User: How does a small helical protein grip a surface where short nonpolar side chains lie among acids and bases? It has to cover the greasy parts without stranding charges away from water. My target is a helix-turn-helix gluconate operon transcriptional repressor from Actinomyces.

Target sequence: MLTVDVSGRTPPFEQIRDQLRAQIVAGDLDVGTRLPSVRRLAADLGVAPGTVARAYRELEQAGLVRTNRRTGTIVAPPAAVGGRSAAEFAAYCVAGMRGLGLTDEQIVAAVQDCLRRDPRPPTDLGT

Starting minibinder: SRNERSVYIFAEEVRKILSLMGDTEDGRKAIRELERIYKEAKRKGLTLKEFYKEVFKLFMKLKNKGLIDSRIMDLFFFAAYIVRKAQ

Computed backbone of the complex, before any changes:
């Protein structure tokens, strides 16, 4: 369930965005899950539709959801983090790991550890 | 167990992120609250997902007080994503 604290310092659109992102990261919203319409969610939360629309737009910019005229807004597949190529996704991960204070050597080691723990072969880089 | 190790690793990464608040009273309080959440998670045998959700509540509270910004929130989400993928 989403909540909005209007007395807090965080704008409502950020609260909505962050809570939905948390649910996606946790796996509570599976790949392909359809989010509520902007209007419906705005009505349920008591906020302007533009507030929800902004939250959805920022989730899409982060590659967590994809908007489609036919299906609405759906949770993005893990392999297609916002439709990004493998190189773009790798750049995103590297930037994040640098934000955690990892050196280049530590970043390489972290990726190698992840690959070792998941025996599934990588997908075709041409996709 | 694999879960207990993942919870421990995630807690340590979160501690590093909260240290970015600096050596201030608010930063020390946040780290103490993380430690309390972690101890409770161990006692209750919480999964990584359950522990993650409790830590997220802490980060939302800190952000609503203006003590952390979106950059620190992004680091939290990235750490959670990486630890979950590594599990």
């Amino acid at each position: 369930m989403l909540t909005v604290d209007v007395s807090g310092r965080t704008p409502p659109f950020e609260q909505i965005r962050d809570q939905l992102r948390a649910q996606i990261v946790a796996g509570d919203l599976d790949v392909g899950t359809r989010l509520p319409s902007v209007r419906r969610l705005a009505a349920d939360l008591g906020v302007a539709p533009g507030t929800v629309a902004r939250a959805y737009r920022e989730l899409e910019q982060a590659g967590l959801v994809r908007t489609n005229r036919r299906t609405g807004t759906i949770v993005a597949p893990p392999a297609a983090v916002g439709g990004r190529s493998a190189a773009e996704f790798a750049a995103y991960c590297v930037a994040g790991m640098r934000g955690l204070g990892l050196t280049d050597e530590q970043i390489v080691a972290a990726v190698q550890d992840c690959l070792r723990r998941d025996p599934r072969p990588p997908t075709d880089l041409g996709t | 167990s694999r879960n207990e190790r993942s919870v421990y690793i995630f807690a340590e990464e979160v501690r590093k992120i909260l240290s970015l608040m600096g050596d201030t009273e608010d930063g020390r309080k946040a780290i103490r609250e993380l430690e309390r959440i972690y101890k409770e998670a161990k006692r209750k045998g919480l999964t990584l997902k359950e522990f993650y959700k409790e830590v997220f509540k802490l980060f939302m509270k800190l952000k609503n007080k203006g003590l952390i910004d979106s950059r620190i929130m992004d680091l939290f989400f990235f750490a959670a994503y990486i630890v979950r993928k590594a599990q």

Model: Shape and charge have to be weighed together. Every structure and every effect on binding here is computed by a predictive model, not measured. Each step is compared with the working design, the best so far, and only a predicted improvement is carried forward.

User: What is the expected binding outcome of D74Q?

Model: Probably diminished binding. D74, on binder helix 4, forms a salt bridge with target R21. Glutamine removes the charge, and the variant has no reliable predicted placement, which suggests that the pairing matters.

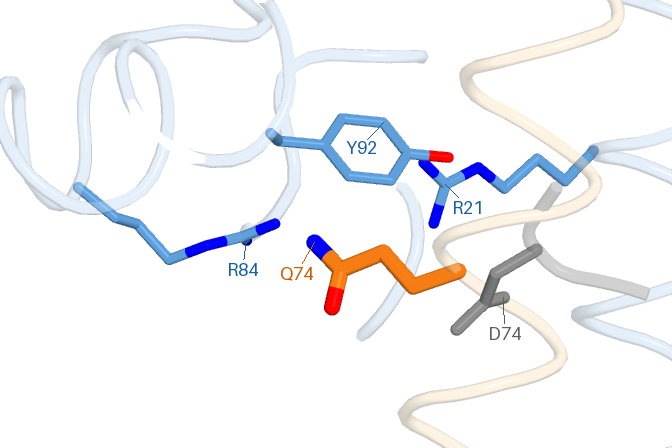
D74Q, with the old side chain gray, the new one orange, and target R21, R84 and Y92 blue. These views use one predicted model apiece and draw its polar contacts as dashes; the description keeps to bonds found in a majority of the models.

User: What's K65E likely to do to binding?

Model: Likely nothing. Lysine and glutamate at this helix 3 position both just graze target R9, presumably too loosely for the charge reversal to count.

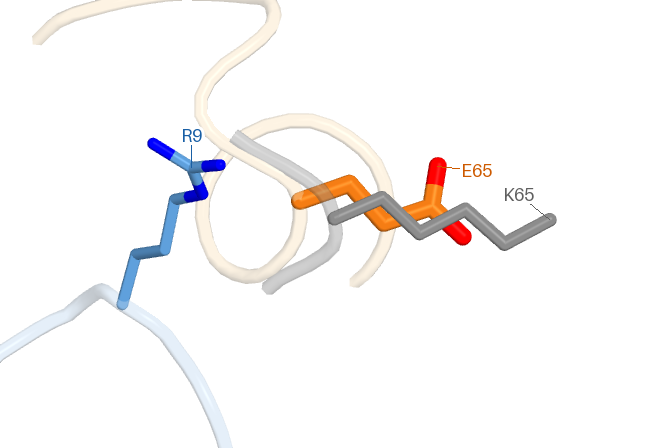
K65E with target R9.

User: Can I order F77D without worrying about losing binding?

Model: No, predicted binding drops sharply. The F77 ring on helix 4 lies against target D18, R21 and A22, and with aspartate no dependable complex emerges. Losing that cover and bringing an acid near target D18 could both hurt.

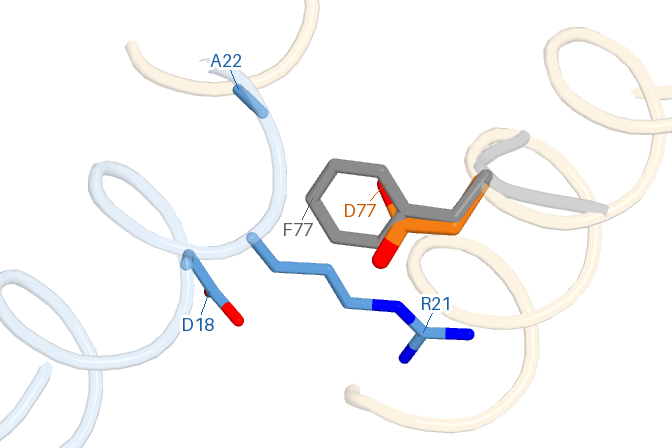
F77D laid onto the earlier design's pose, with target D18, R21 and A22.

User: What outcome is expected for A86Y?

Model: Probably weaker binding. A86, near the end of helix 4, makes no lasting contact with the target, and the tyrosine variant's placement is uncertain. The contacts don't explain this loss.

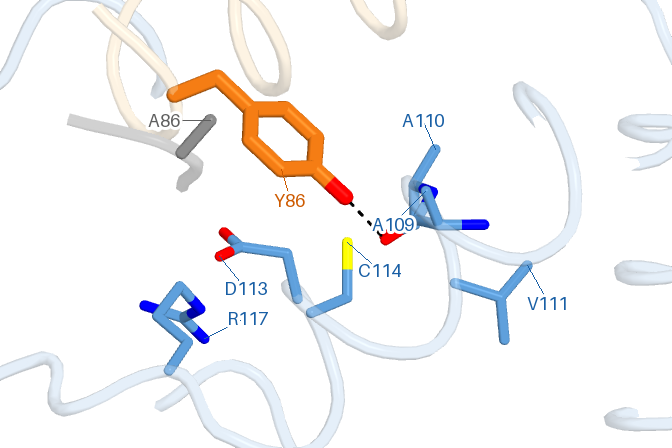
A86Y with target A110, D113, C114 and R117.

User: What's A80V likely to do?

Model: Likely diminish binding. A80 on helix 4 only brushes target V25, and the valine variant lacks a convincing docked position. A branched side chain may crowd this spot or suit the helix less well.

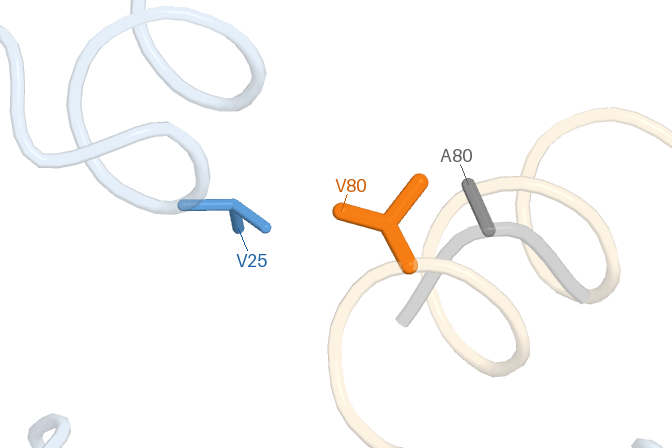
A80V with target V25.

User: Can I order M60S without losing binding?

Model: Yes, binding is predicted to hold steady. M60 on helix 3 rests against target Q15, while serine keeps no consistent contact, so that packing looks dispensable. With no gain, methionine stays.

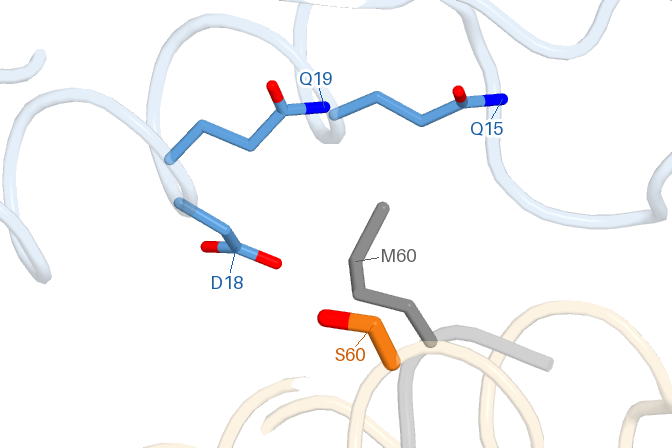
M60S with target Q15, D18 and Q19.

User: What is the expected outcome of F56I?

Model: Probably diminished binding. F56 on helix 3 covers target D18, Q19 and A22, and isoleucine leaves the binding arrangement unresolved. Both are hydrophobic, so the ring's reach and flat shape seem to matter.

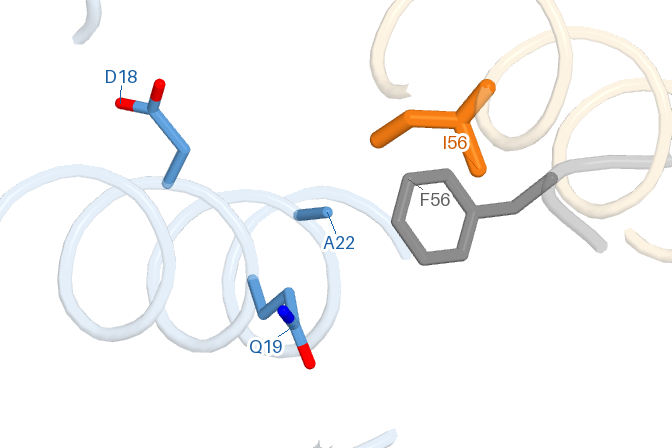
F56I with target D18, Q19 and A22.

User: How is R5K likely to affect binding?

Model: Likely not at all. R5 on helix 1 sits near target R117, another positive charge, whereas lysine has no regular partner on the target. Any repulsion relieved appears minor.

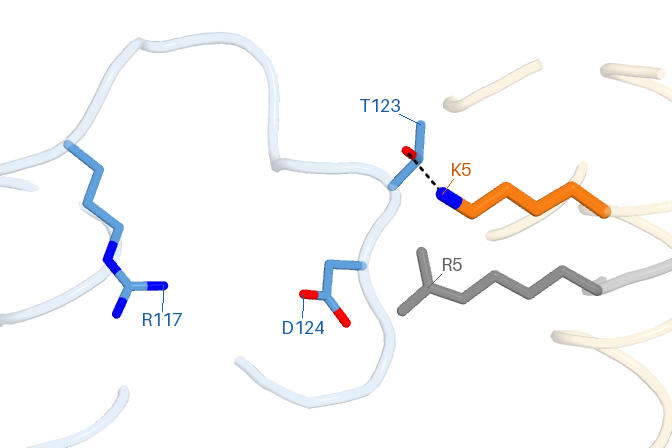
R5K with target R117, T123 and D124.

User: Can I order F77D with F78H and keep binding?

Model: No, a large drop is predicted. On helix 4, F77 covers target D18, R21 and A22, while F78 nestles against target Y92, C93, G96, M97 and L100. The double variant cannot be placed with confidence. F77D alone already fares far worse, so this says little about histidine.

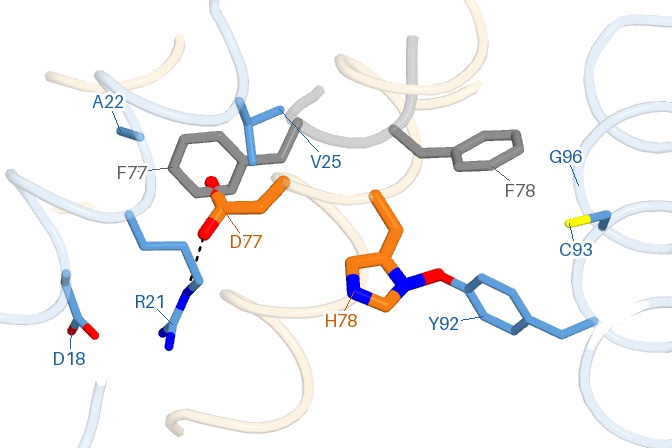
F77D and F78H with target D18, R21, A22, V25, Y92, C93 and G96.

User: What is the expected outcome of N64T with R84V?

Model: Probably diminished binding. Binder N64 on helix 3 hydrogen-bonds to target T10 and, backbone to backbone, to target R9. Binder R84 on helix 4 hydrogen-bonds to the backbone of target V25 and touches target A26. The variant has no trustworthy modelled fit. Short, branched side chains may fail to preserve those bonds, but neither replacement can be singled out.

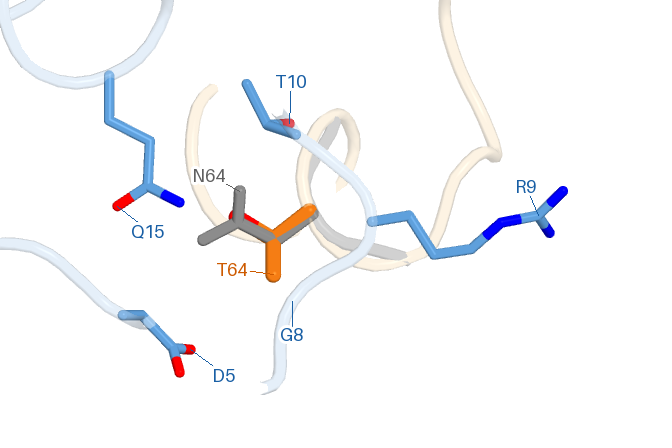
N64T laid onto the earlier design's pose, with target D5, G8, R9, T10 and Q15.

User: What's N64Q likely to do to binding?

Model: Likely nothing. Glutamine retains the backbone pairing with target R9, hydrogen-bonds to the backbone of target R9 and T10, and leans on target G8. Either amide seems to serve this loop, and asparagine stays.

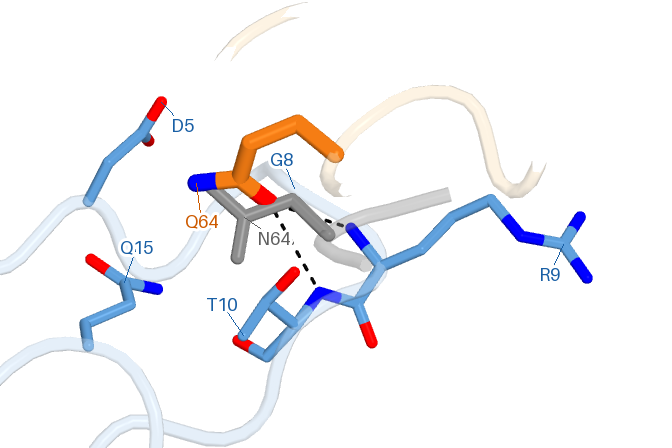
N64Q with target D5, G8, R9, T10 and Q15.

User: Can I order Y81F without risking binding?

Model: Yes, predicted binding is about the same. Y81 on helix 4 meets target F89, while phenylalanine merely skims target V25. The binder shifts, and its L75 loses contact with target L100, so these contacts appear nonessential.

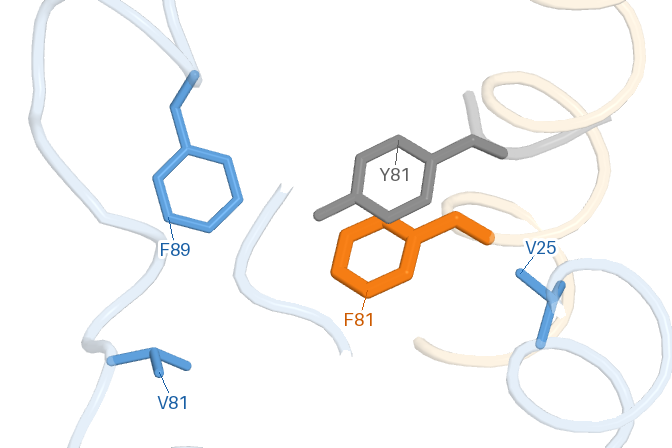
Y81F with target V25, V81 and F89.

User: What is the expected binding outcome of Y52F?

Model: Probably improved binding. Y52 on helix 3 lies across target A22, V25 and A26 and hydrogen-bonds to the backbone of that A22. Phenylalanine keeps the packing without the bond, and binder S70 also loses its hydrogen bond to target E14. This nonpolar patch may prefer a plain ring, since taking a hydroxyl out of water has a cost. Y52F enters the working design.

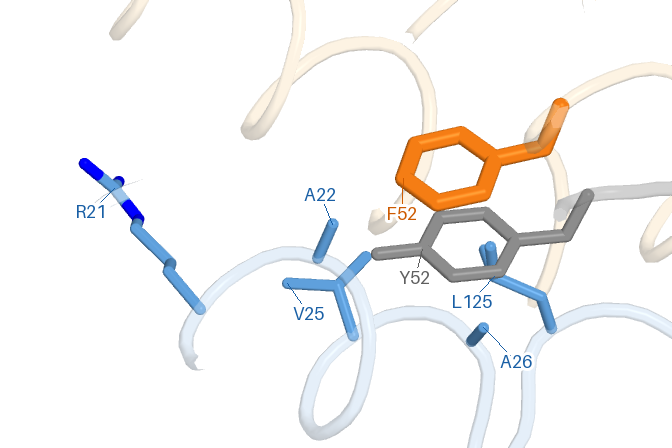
Y52F with target R21, A22, V25, A26 and L125.

User: What's D74Q likely to do on this background?

Model: Likely diminish binding. Glutamine trades the salt bridge to target R21 for a hydrogen bond and packing with target Y92. These neutral contacts apparently don't make up for the charge pair, so D74 stays.

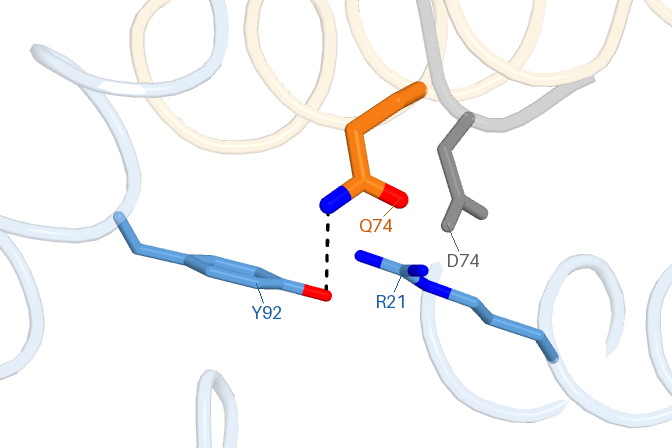
D74Q with target R21 and Y92.

User: Can I order K53Y without worrying about losing binding?

Model: Yes, predicted binding improves greatly. K53 on helix 3 forms a salt bridge with target D28. Tyrosine hydrogen-bonds to that acid instead and lays its ring against target A22, A26 and D28, plausibly gaining by covering the patch while satisfying its polar edge. The binder also moves: its K49 gains packing against target D28, and its R84 loses the backbone bond to target V25. K53Y is carried forward.

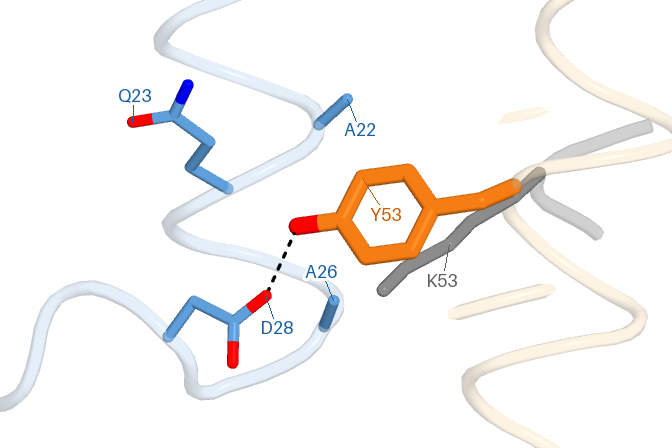
K53Y with target A22, Q23, A26 and D28.

User: What outcome is expected for K65Q?

Model: Probably unchanged binding. Glutamine, like lysine, has only glancing contact with target R9. The pose adjusts and binder L75 meets target G96, without evident benefit, so lysine stays.

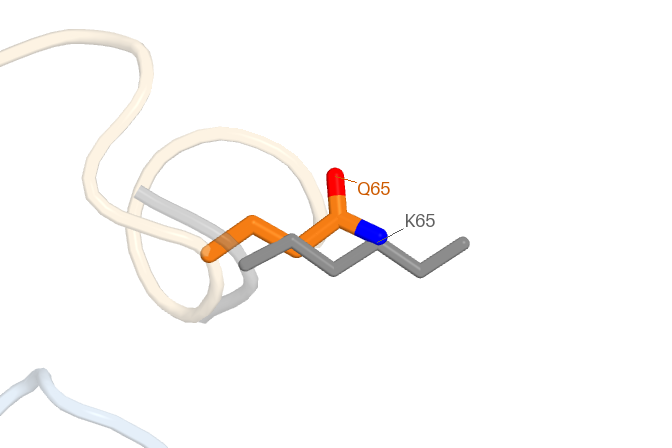
K65Q, with no target residue close enough to be drawn.

User: What are S70D and F78N together likely to do?

Model: Likely enhance binding. On helix 4, S70 only grazes target E14 and R17. Aspartate forms a salt bridge with that arginine, though it sits near the target acids E14 and D18. Binder F78, by now resting only on target Y92, becomes an asparagine that hydrogen-bonds to target R21. The binder resettles, bringing its M60 against target D18. Engaging the arginines may outweigh the repulsion, but neither replacement can take the credit alone. Both join the working design.

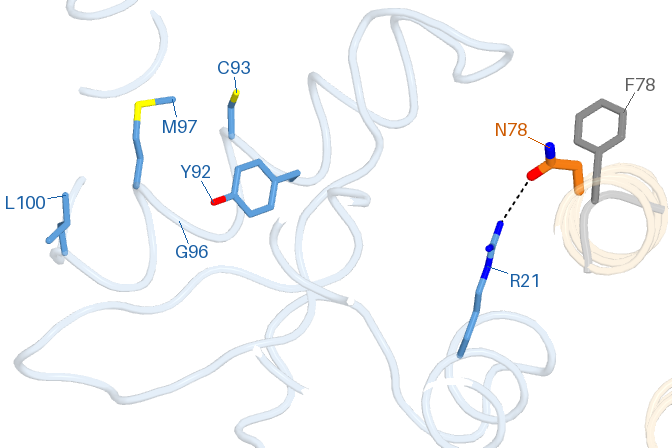
F78N with target R21, Y92, C93, G96, M97 and L100.

User: Which design comes out best overall?

Model: The one carrying Y52F, K53Y, S70D and F78N. Its predicted binding is far better than the starting design's, and its interface is modelled with confidence.

Final sequence: SRNERSVYIFAEEVRKILSLMGDTEDGRKAIRELERIYKEAKRKGLTLKEFFYEVFKLFMKLKNKGLIDDRIMDLFFNAAYIVRKAQ

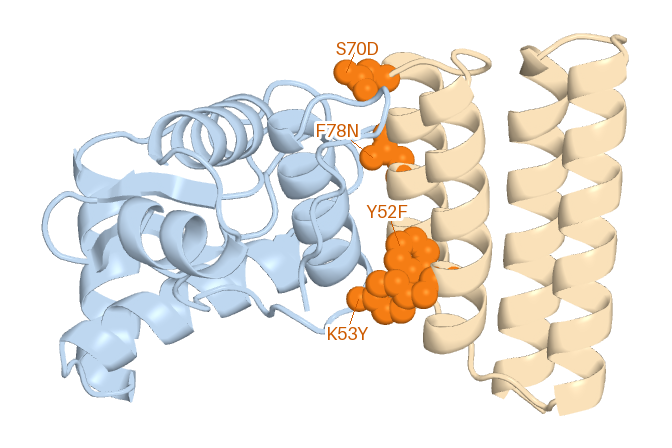
The whole final complex, with the target pale blue, the binder pale orange, and side chains that differ from the start as orange spheres.

User: So what does this target want from a binder?

Model: The predictions favor aromatic rings from binder helices 3 and 4 over the target helix around A22, V25 and A26. That means phenylalanine at binder positions 52, 56 and 77, and tyrosine at 53, where it can also hydrogen-bond to target D28.

Around that core they favor matched polar partners, most clearly an acid at binder position 74 for target R21. Binder D70 and N78, facing target R17 and R21, are supported as a pair, and either amide at binder position 64 suits the target loop at R9 and T10. Binder K49 pairs with target D28, and binder K63 with target E14 and D18, though neither lysine is tested by replacement.

The predictions argue most strongly against aspartate at binder position 77, and also against isoleucine at 56, glutamine at 74, valine at 80, tyrosine at 86, and N64T combined with R84V. They are largely indifferent to the replacements tried at binder positions 5, 60, 65 and 81.